The binder covers a mostly helical surface of the starvation-inducible DNA-binding protein from Gammaproteobacteria. Two stretches of the target chain form this surface, which has leucine, methionine and tryptophan near its middle and charged side chains on either side.

Target sequence: MKDVISQLSILLADTYALYLKTQNYHWHVKGAQFKALHELFERQYQELAEAVDEVAERILILGHKAPATFNEYNQLKRVKDGNSGISANEMVKELANDHGTLIKDLNQSLKLAQEQADEGTVTLLSDRIAAHEKSRWMLSASSEA

The starting design is a 67-residue minibinder that meets this surface with two helices: SEEEIKITRALMRGIDGYMAYLRGEIAALANNDSGRAKHVKKRNRGEIADLAELHADLQEILADLLQ

Structure prediction before any mutation:
């Protein structure tokens, strides 16, 4: 369904899933890229943790319950679980792709919120797009070596 | 190692590039006083500050690697 609440609920689940995946890769990254990526992944999952709260609170402001259990998140999320055994380069590529998918989905949700004149949600979604664009840029830059 | 140094420098260059991009957006909106433009300028300044902190952390990593 294409209502704003259902889209925010999926976004919440994906934001939480990406938070865990980025934290997984922060813990498990190895090799020559370790020091740089350990720091980058930490900064990114910390930003995602704050974003989880902001998305959930928007759902509540709009008068609805936010999904808040692992079962609900697993059913809603589209971000695939991380694999701690993959290489640093693969971790970076996966995370960059996930941010790209969220940007695409966020732009669709933004259009829906704009159609409903829901300016509070438009502001949130616009800010989430900018944050994911920044994170994807940094991940891509780390792979240019 | 040389590989660690190369990777750290690449990320730092990416950060510098993105901060320049964000400053460019602020400059493009310099004469725009709409609420939307003010919001974007404020957001970009915050993102630049965050990136500057990461850059500083990476500078410390680079310094340790160059010893």

All structures and outcomes here reflect how a prediction model sees the interface, and none comes from an experiment.

At the start, the binder's first helix runs from target A32 and A145 to target W137 and M138. Its second helix reaches from target T123 and D127, past K134, to R43, E39 and K35. Each design is made from the best so far, called the reference, and compared with it. Edits always name binder positions.

Y18R makes the starting design less likely to bind, by the model. The tyrosine lies against target K134, W137 and M138, whereas arginine keeps only the first two. An aromatic ring probably suits this patch better than a flexible, positive side chain beside a lysine.

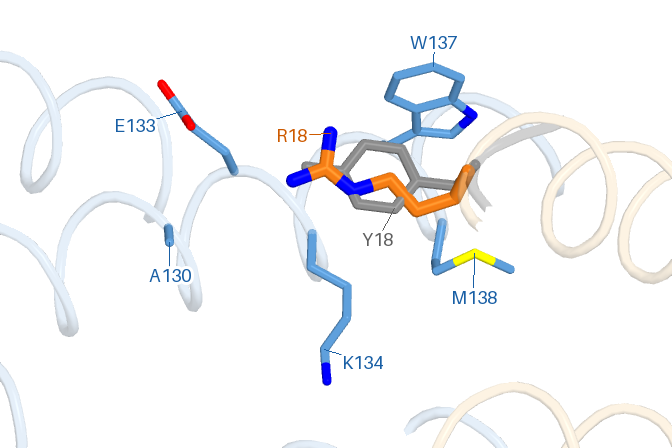
Y18R near target K134, W137 and M138, with the old side chain gray, the new one orange and target residues blue. Throughout, dashed lines are the polar contacts of just the one model drawn; the text follows the consensus of the predictions, so the two can differ.

With K6R+I15L, the model finds binding far less likely. In the reference, binder K6 touches target A145 and binder I15 rests on target M138. The edited binder cannot be placed reliably, so no new contacts explain the drop, and neither edit can be singled out.

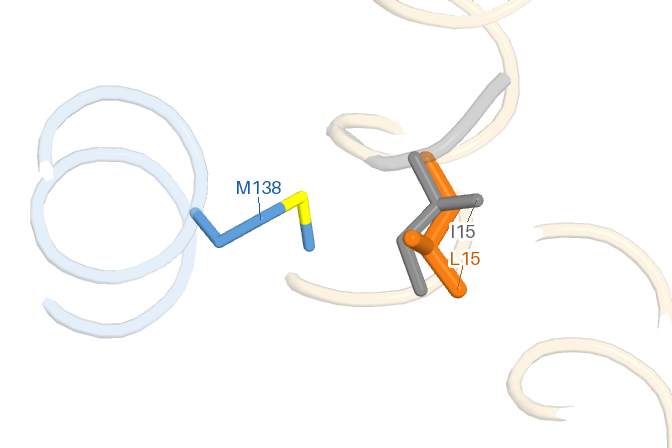
I15L beside target M138.

E3R+A10E lowers the predicted chance of binding. Binder R3 stays on target A32 and adds a salt bridge to E144, which binder I7 also reaches. However, binder E10 only grazes target A141, binder positions 6, 7 and 10 all leave target A145, and binder L11 leaves target L40. The lost packing may outweigh the new charge pair.

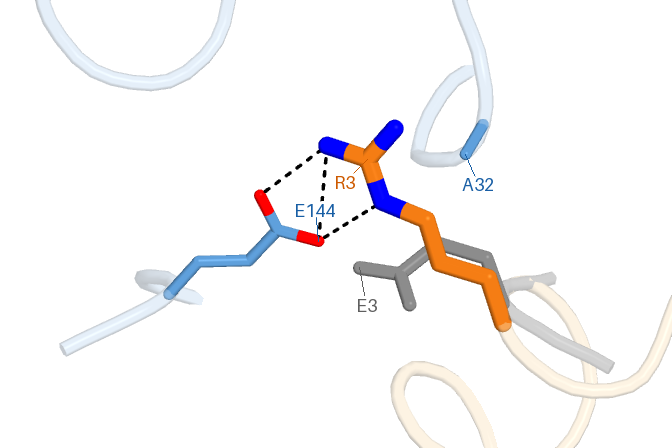
E3R with target A32 and E144.

H39I leaves the design far less likely to bind, according to the model. The histidine sits against target T123 and D127 and hydrogen-bonds to the latter. Isoleucine has no polar group to offer that aspartate, which may be why no dependable pose emerges.

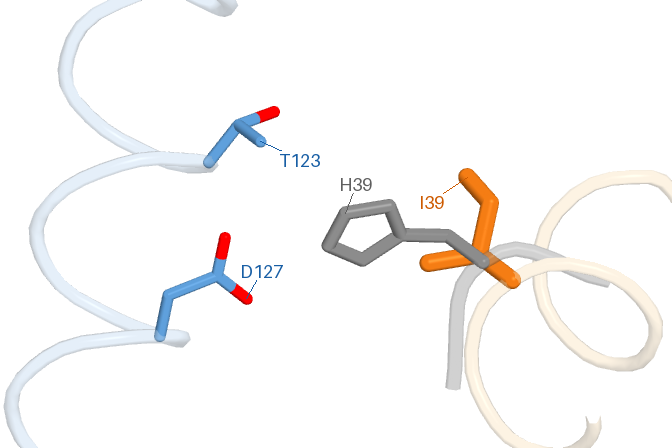
H39I with target T123 and D127.

The model rates D50H+L65Y less likely to bind. Binder position 50 only brushes target R43 and K134 with either side chain, while binder Y65 makes fuller contact with target K35 than the leucine does. These contacts do not explain the decline, and the starting design remains the reference.

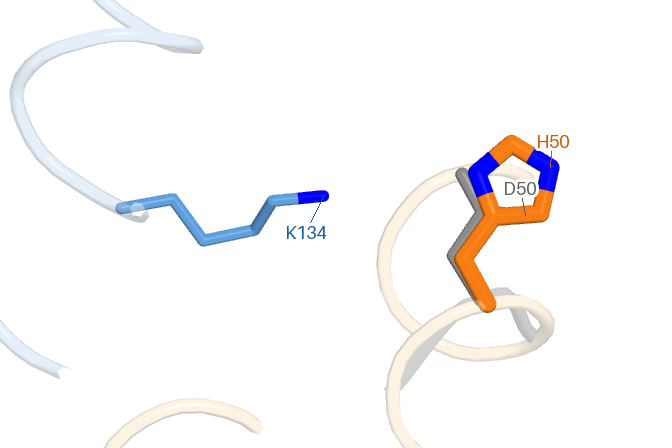
D50H near target K134.

E53S+D57R is more likely to bind, by the model, and becomes the reference. Binder E53 and D57 both form salt bridges with target R43, but D57 also sits close to the like charge of target E39. After the edits, binder S53 hydrogen-bonds to target R43 and binder R57 pairs with target E39. Relief of the repulsion is a plausible cause, though the edits are not tested separately.

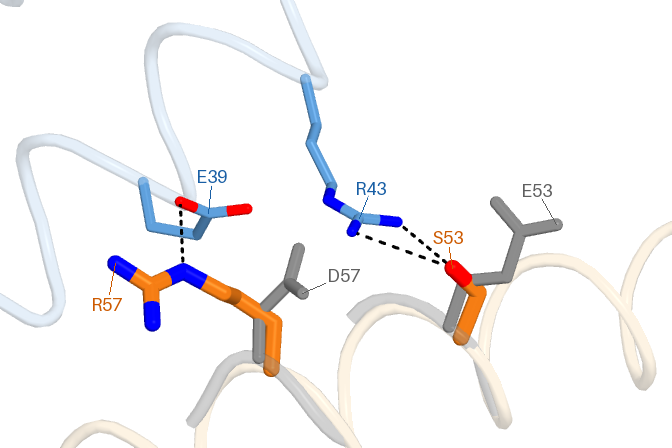
E53S+D57R with target E39 and R43.

I7V leaves the predicted likelihood of binding about the same and is not kept. Valine, one carbon smaller, gives up target A32 but still meets Q33 and A145, suggesting that the A32 contact contributes little.

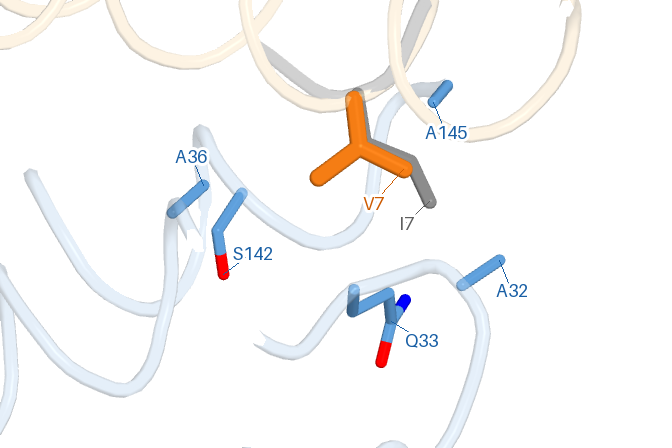
I7V among target A32, Q33 and A145.

L54Q+R57Y is about as likely to bind as the reference in the model's view, so the reference stands. Binder Q54 lies against target R43 as the leucine does, and binder Y57 touches target E39 without a salt bridge. On the first helix, binder I7 trades target A32 for A36, L37 and S142, while binder L11 loses target L40 and M138. Gains and losses may cancel.

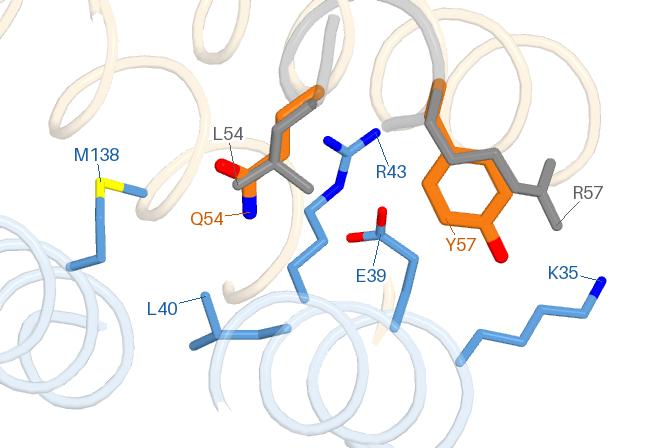
L54Q+R57Y with target K35, E39, L40 and R43.

R57K makes no appreciable difference to predicted binding, and arginine stays. Lysine keeps the positive charge and the contact with target E39, but not the salt bridge. Together with the tyrosine variant, this suggests that avoiding an acid here matters more than forming that particular bridge.

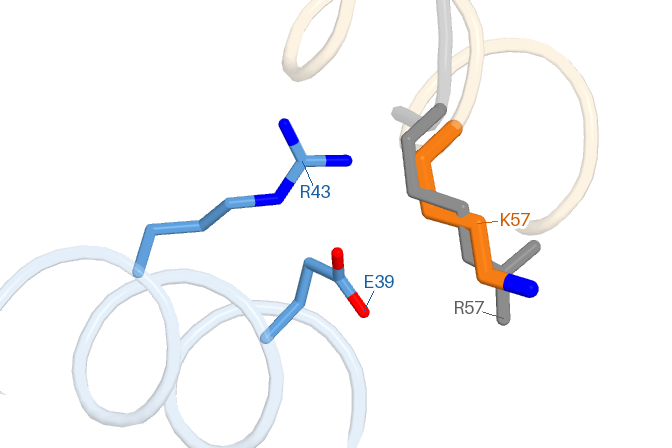
R57K near target E39 and R43.

R43L+D50P sharply reduces the modelled chance of binding. Binder R43 lies along target D127 and A130 and forms a salt bridge with D127, which leucine cannot do. Binder D50 has little contact to lose, but proline tends to disrupt a helix. Either edit could be responsible, and the model settles on no reliable arrangement.

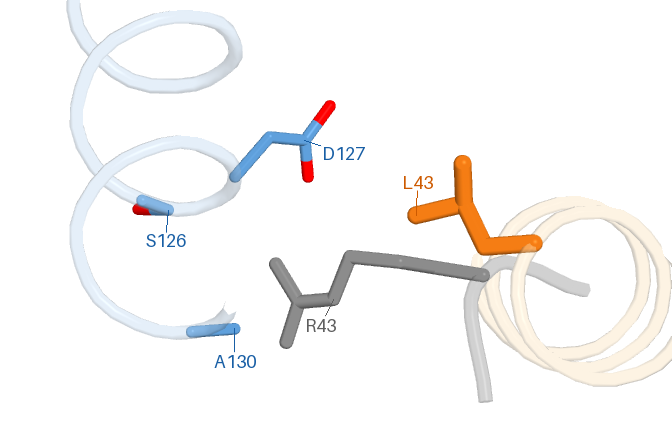
Binder R43L with target S126, D127 and A130.

H39Y is predicted to be far less likely to bind. Tyrosine still hydrogen-bonds to target D127 but loses the histidine's close fit against T123 and D127, and binder R43 comes away from target A130. Since isoleucine also fares badly, this site appears to need both the polarity and the compact shape of histidine.

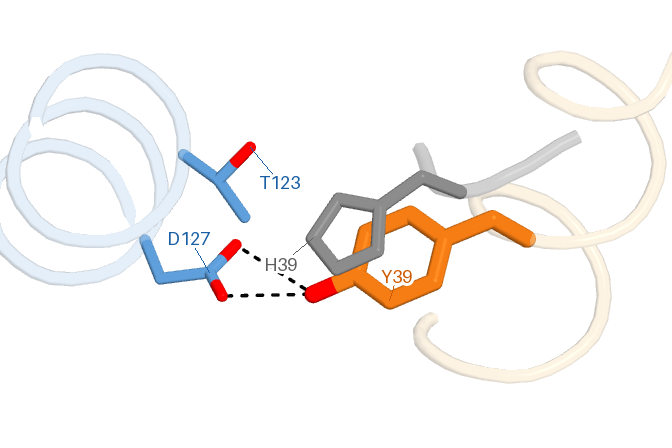
H39Y with target T123 and D127.

For G14N+L58V, the model judges binding less likely. Binder N14 retains the backbone hydrogen bond to target W137, adds another, and presses against W137 and A141. Yet binder V58 falls short of target A36, and binder I7, A10 and I15 lose target A32, A145 and M138, respectively. A side chain at position 14 may push the first helix away, although the shorter valine could also account for the result.

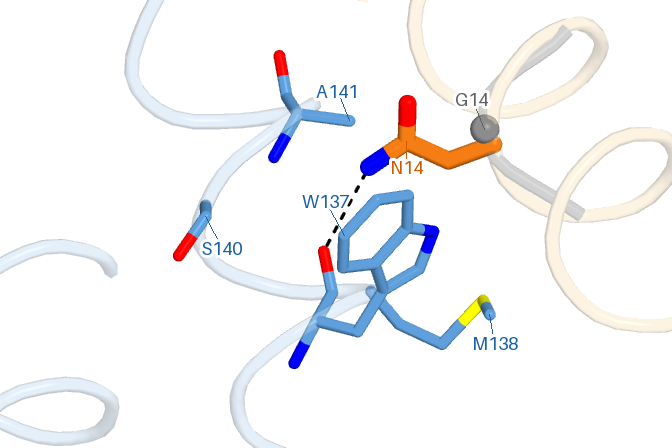
G14N beside target W137, M138 and A141.

K6R+E47M is far more likely to bind, by the model, and both edits pass into the new reference. Binder position 6 hardly reaches target A145 before or after. Binder E47 touches target K134 without a salt bridge, whereas M47 spreads across target A130, A131 and K134. Methionine plausibly suits the alanines and the lysine's hydrocarbon stem, though no design isolates it. The result also shows that K6R can be tolerated.

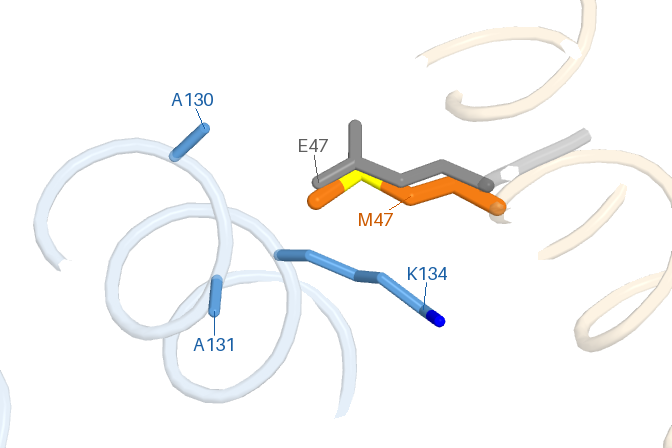
E47M with target A130, A131 and K134.

Predicted binding becomes far less likely with L11P+Y18E. In the reference, binder L11 covers target L40 and M138, and binder Y18 covers target K134, W137 and M138. The variant has no trustworthy pose. Proline may distort the first helix, and glutamate puts a charge where a ring meets a largely nonpolar patch, but their effects cannot be separated.

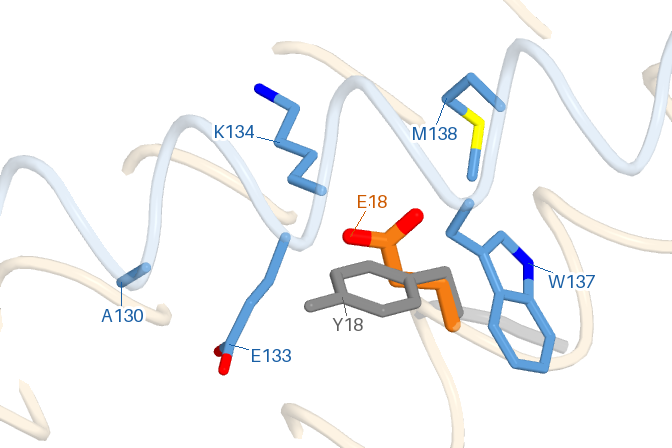
Y18E laid onto the earlier design's pose, near target K134, W137 and M138.

I7V, made on the current reference, again leaves the modelled odds of binding level and is set aside. Valine keeps target Q33 and exchanges A32 for A145. Either branched hydrophobic side chain seems adequate against these loops.

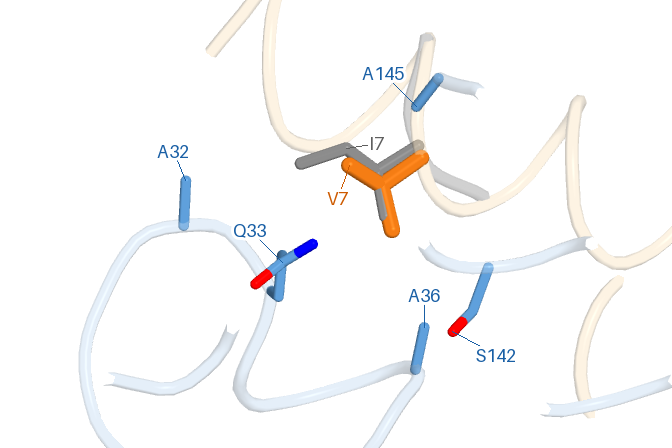
I7V near target A32, Q33 and A145.

E4I+R57M comes out less likely to bind in the prediction. Binder I4 touches target A32 just as the glutamate does, binder M57 meets target E39 without the salt bridge, and binder L11 slips off target L40. The lysine and tyrosine variants lose that bridge at no evident cost, and the latter loses the L40 contact too, so the contacts leave this decline unexplained.

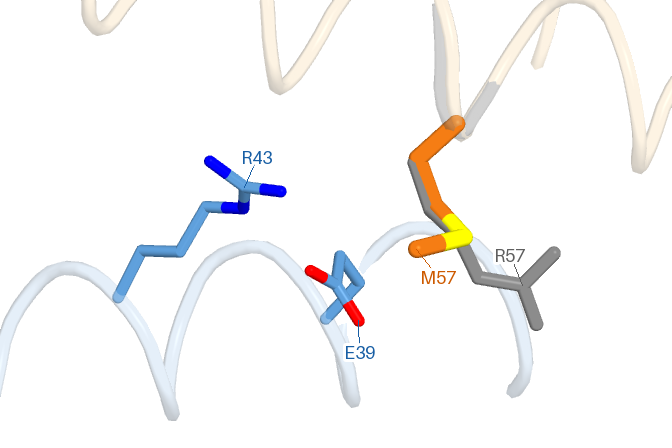
R57M with target E39 and R43.

The model gives R43H+L51I a far lower chance of binding. Binder H43 still touches target D127 but loses the salt bridge and the contact with A130. Binder I51 keeps target K134 but not M138, and binder M47 leaves target A131. Both designs that replace binder R43 fall steeply, hinting that its reach and charge matter, although each carries a second edit.

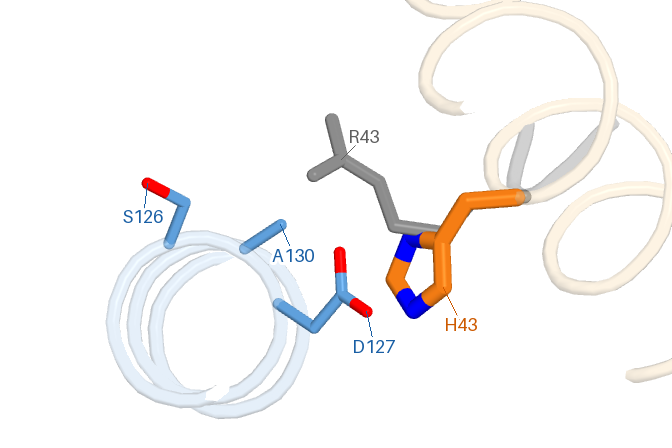
Binder R43H with target S126, D127 and A130.

I15A raises the predicted likelihood of binding and joins the reference. Alanine still touches target M138, while contacts shift near the start of the helix. Binder E3, E4 and I7 leave target A32, binder E4 gains target Q33 and a hydrogen bond to the F34 backbone, and binder R6 hydrogen-bonds to the backbone of target E144. The smaller side chain may let the helix settle better, which would also fit the poor showing of the design containing I15L.

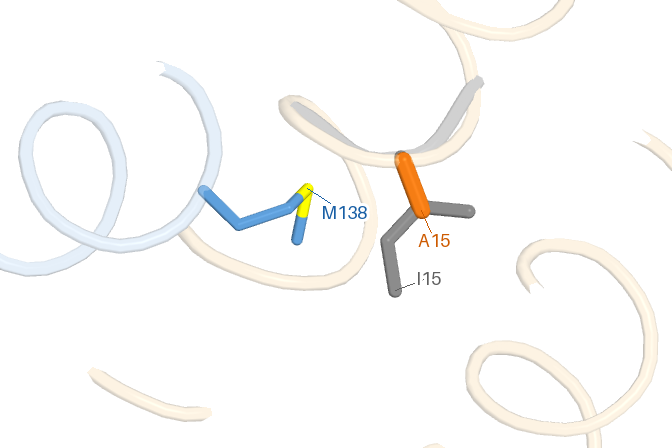
I15A beside target M138.

The best design overall carries K6R+I15A+E47M+E53S+D57R. By the model, it is far more likely to bind than the start, and its interface is predicted with confidence.

Final sequence: SEEEIRITRALMRGADGYMAYLRGEIAALANNDSGRAKHVKKRNRGMIADLASLHARLQEILADLLQ

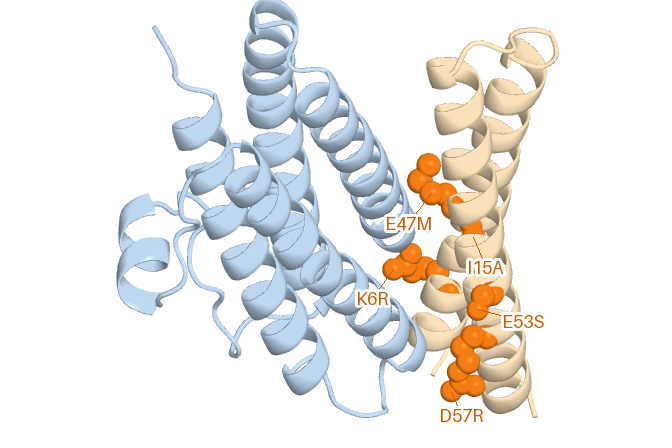
The final complex, with the target pale blue, the binder pale orange and side chains that differ from the start as orange spheres.

The predictions favor a binder that covers the target's nonpolar middle and matches the polar groups around it. On the first helix, that means binder L11 over target L40 and M138, a small side chain at binder 15 against target M138, and an aromatic at binder 18 against target K134 and W137. Glycine remains the safer choice at binder 14, while binder 7 accepts isoleucine or valine.

On the second helix, the predictions favor binder H39 and R43 around target D127, with the clearest evidence for the histidine. Binder M47 and L51 supply hydrophobic cover from target A130 to M138. Serine at binder 53, together with arginine or lysine at 57, suits the area around target R43 and E39. The results argue against replacing binder Y18 or H39 and, less directly because the edits come in pairs, against losing binder R43, placing an acid beside target E39 or putting proline in either helix. An added salt bridge or hydrogen bond is no assurance of better predicted binding when packing is lost elsewhere.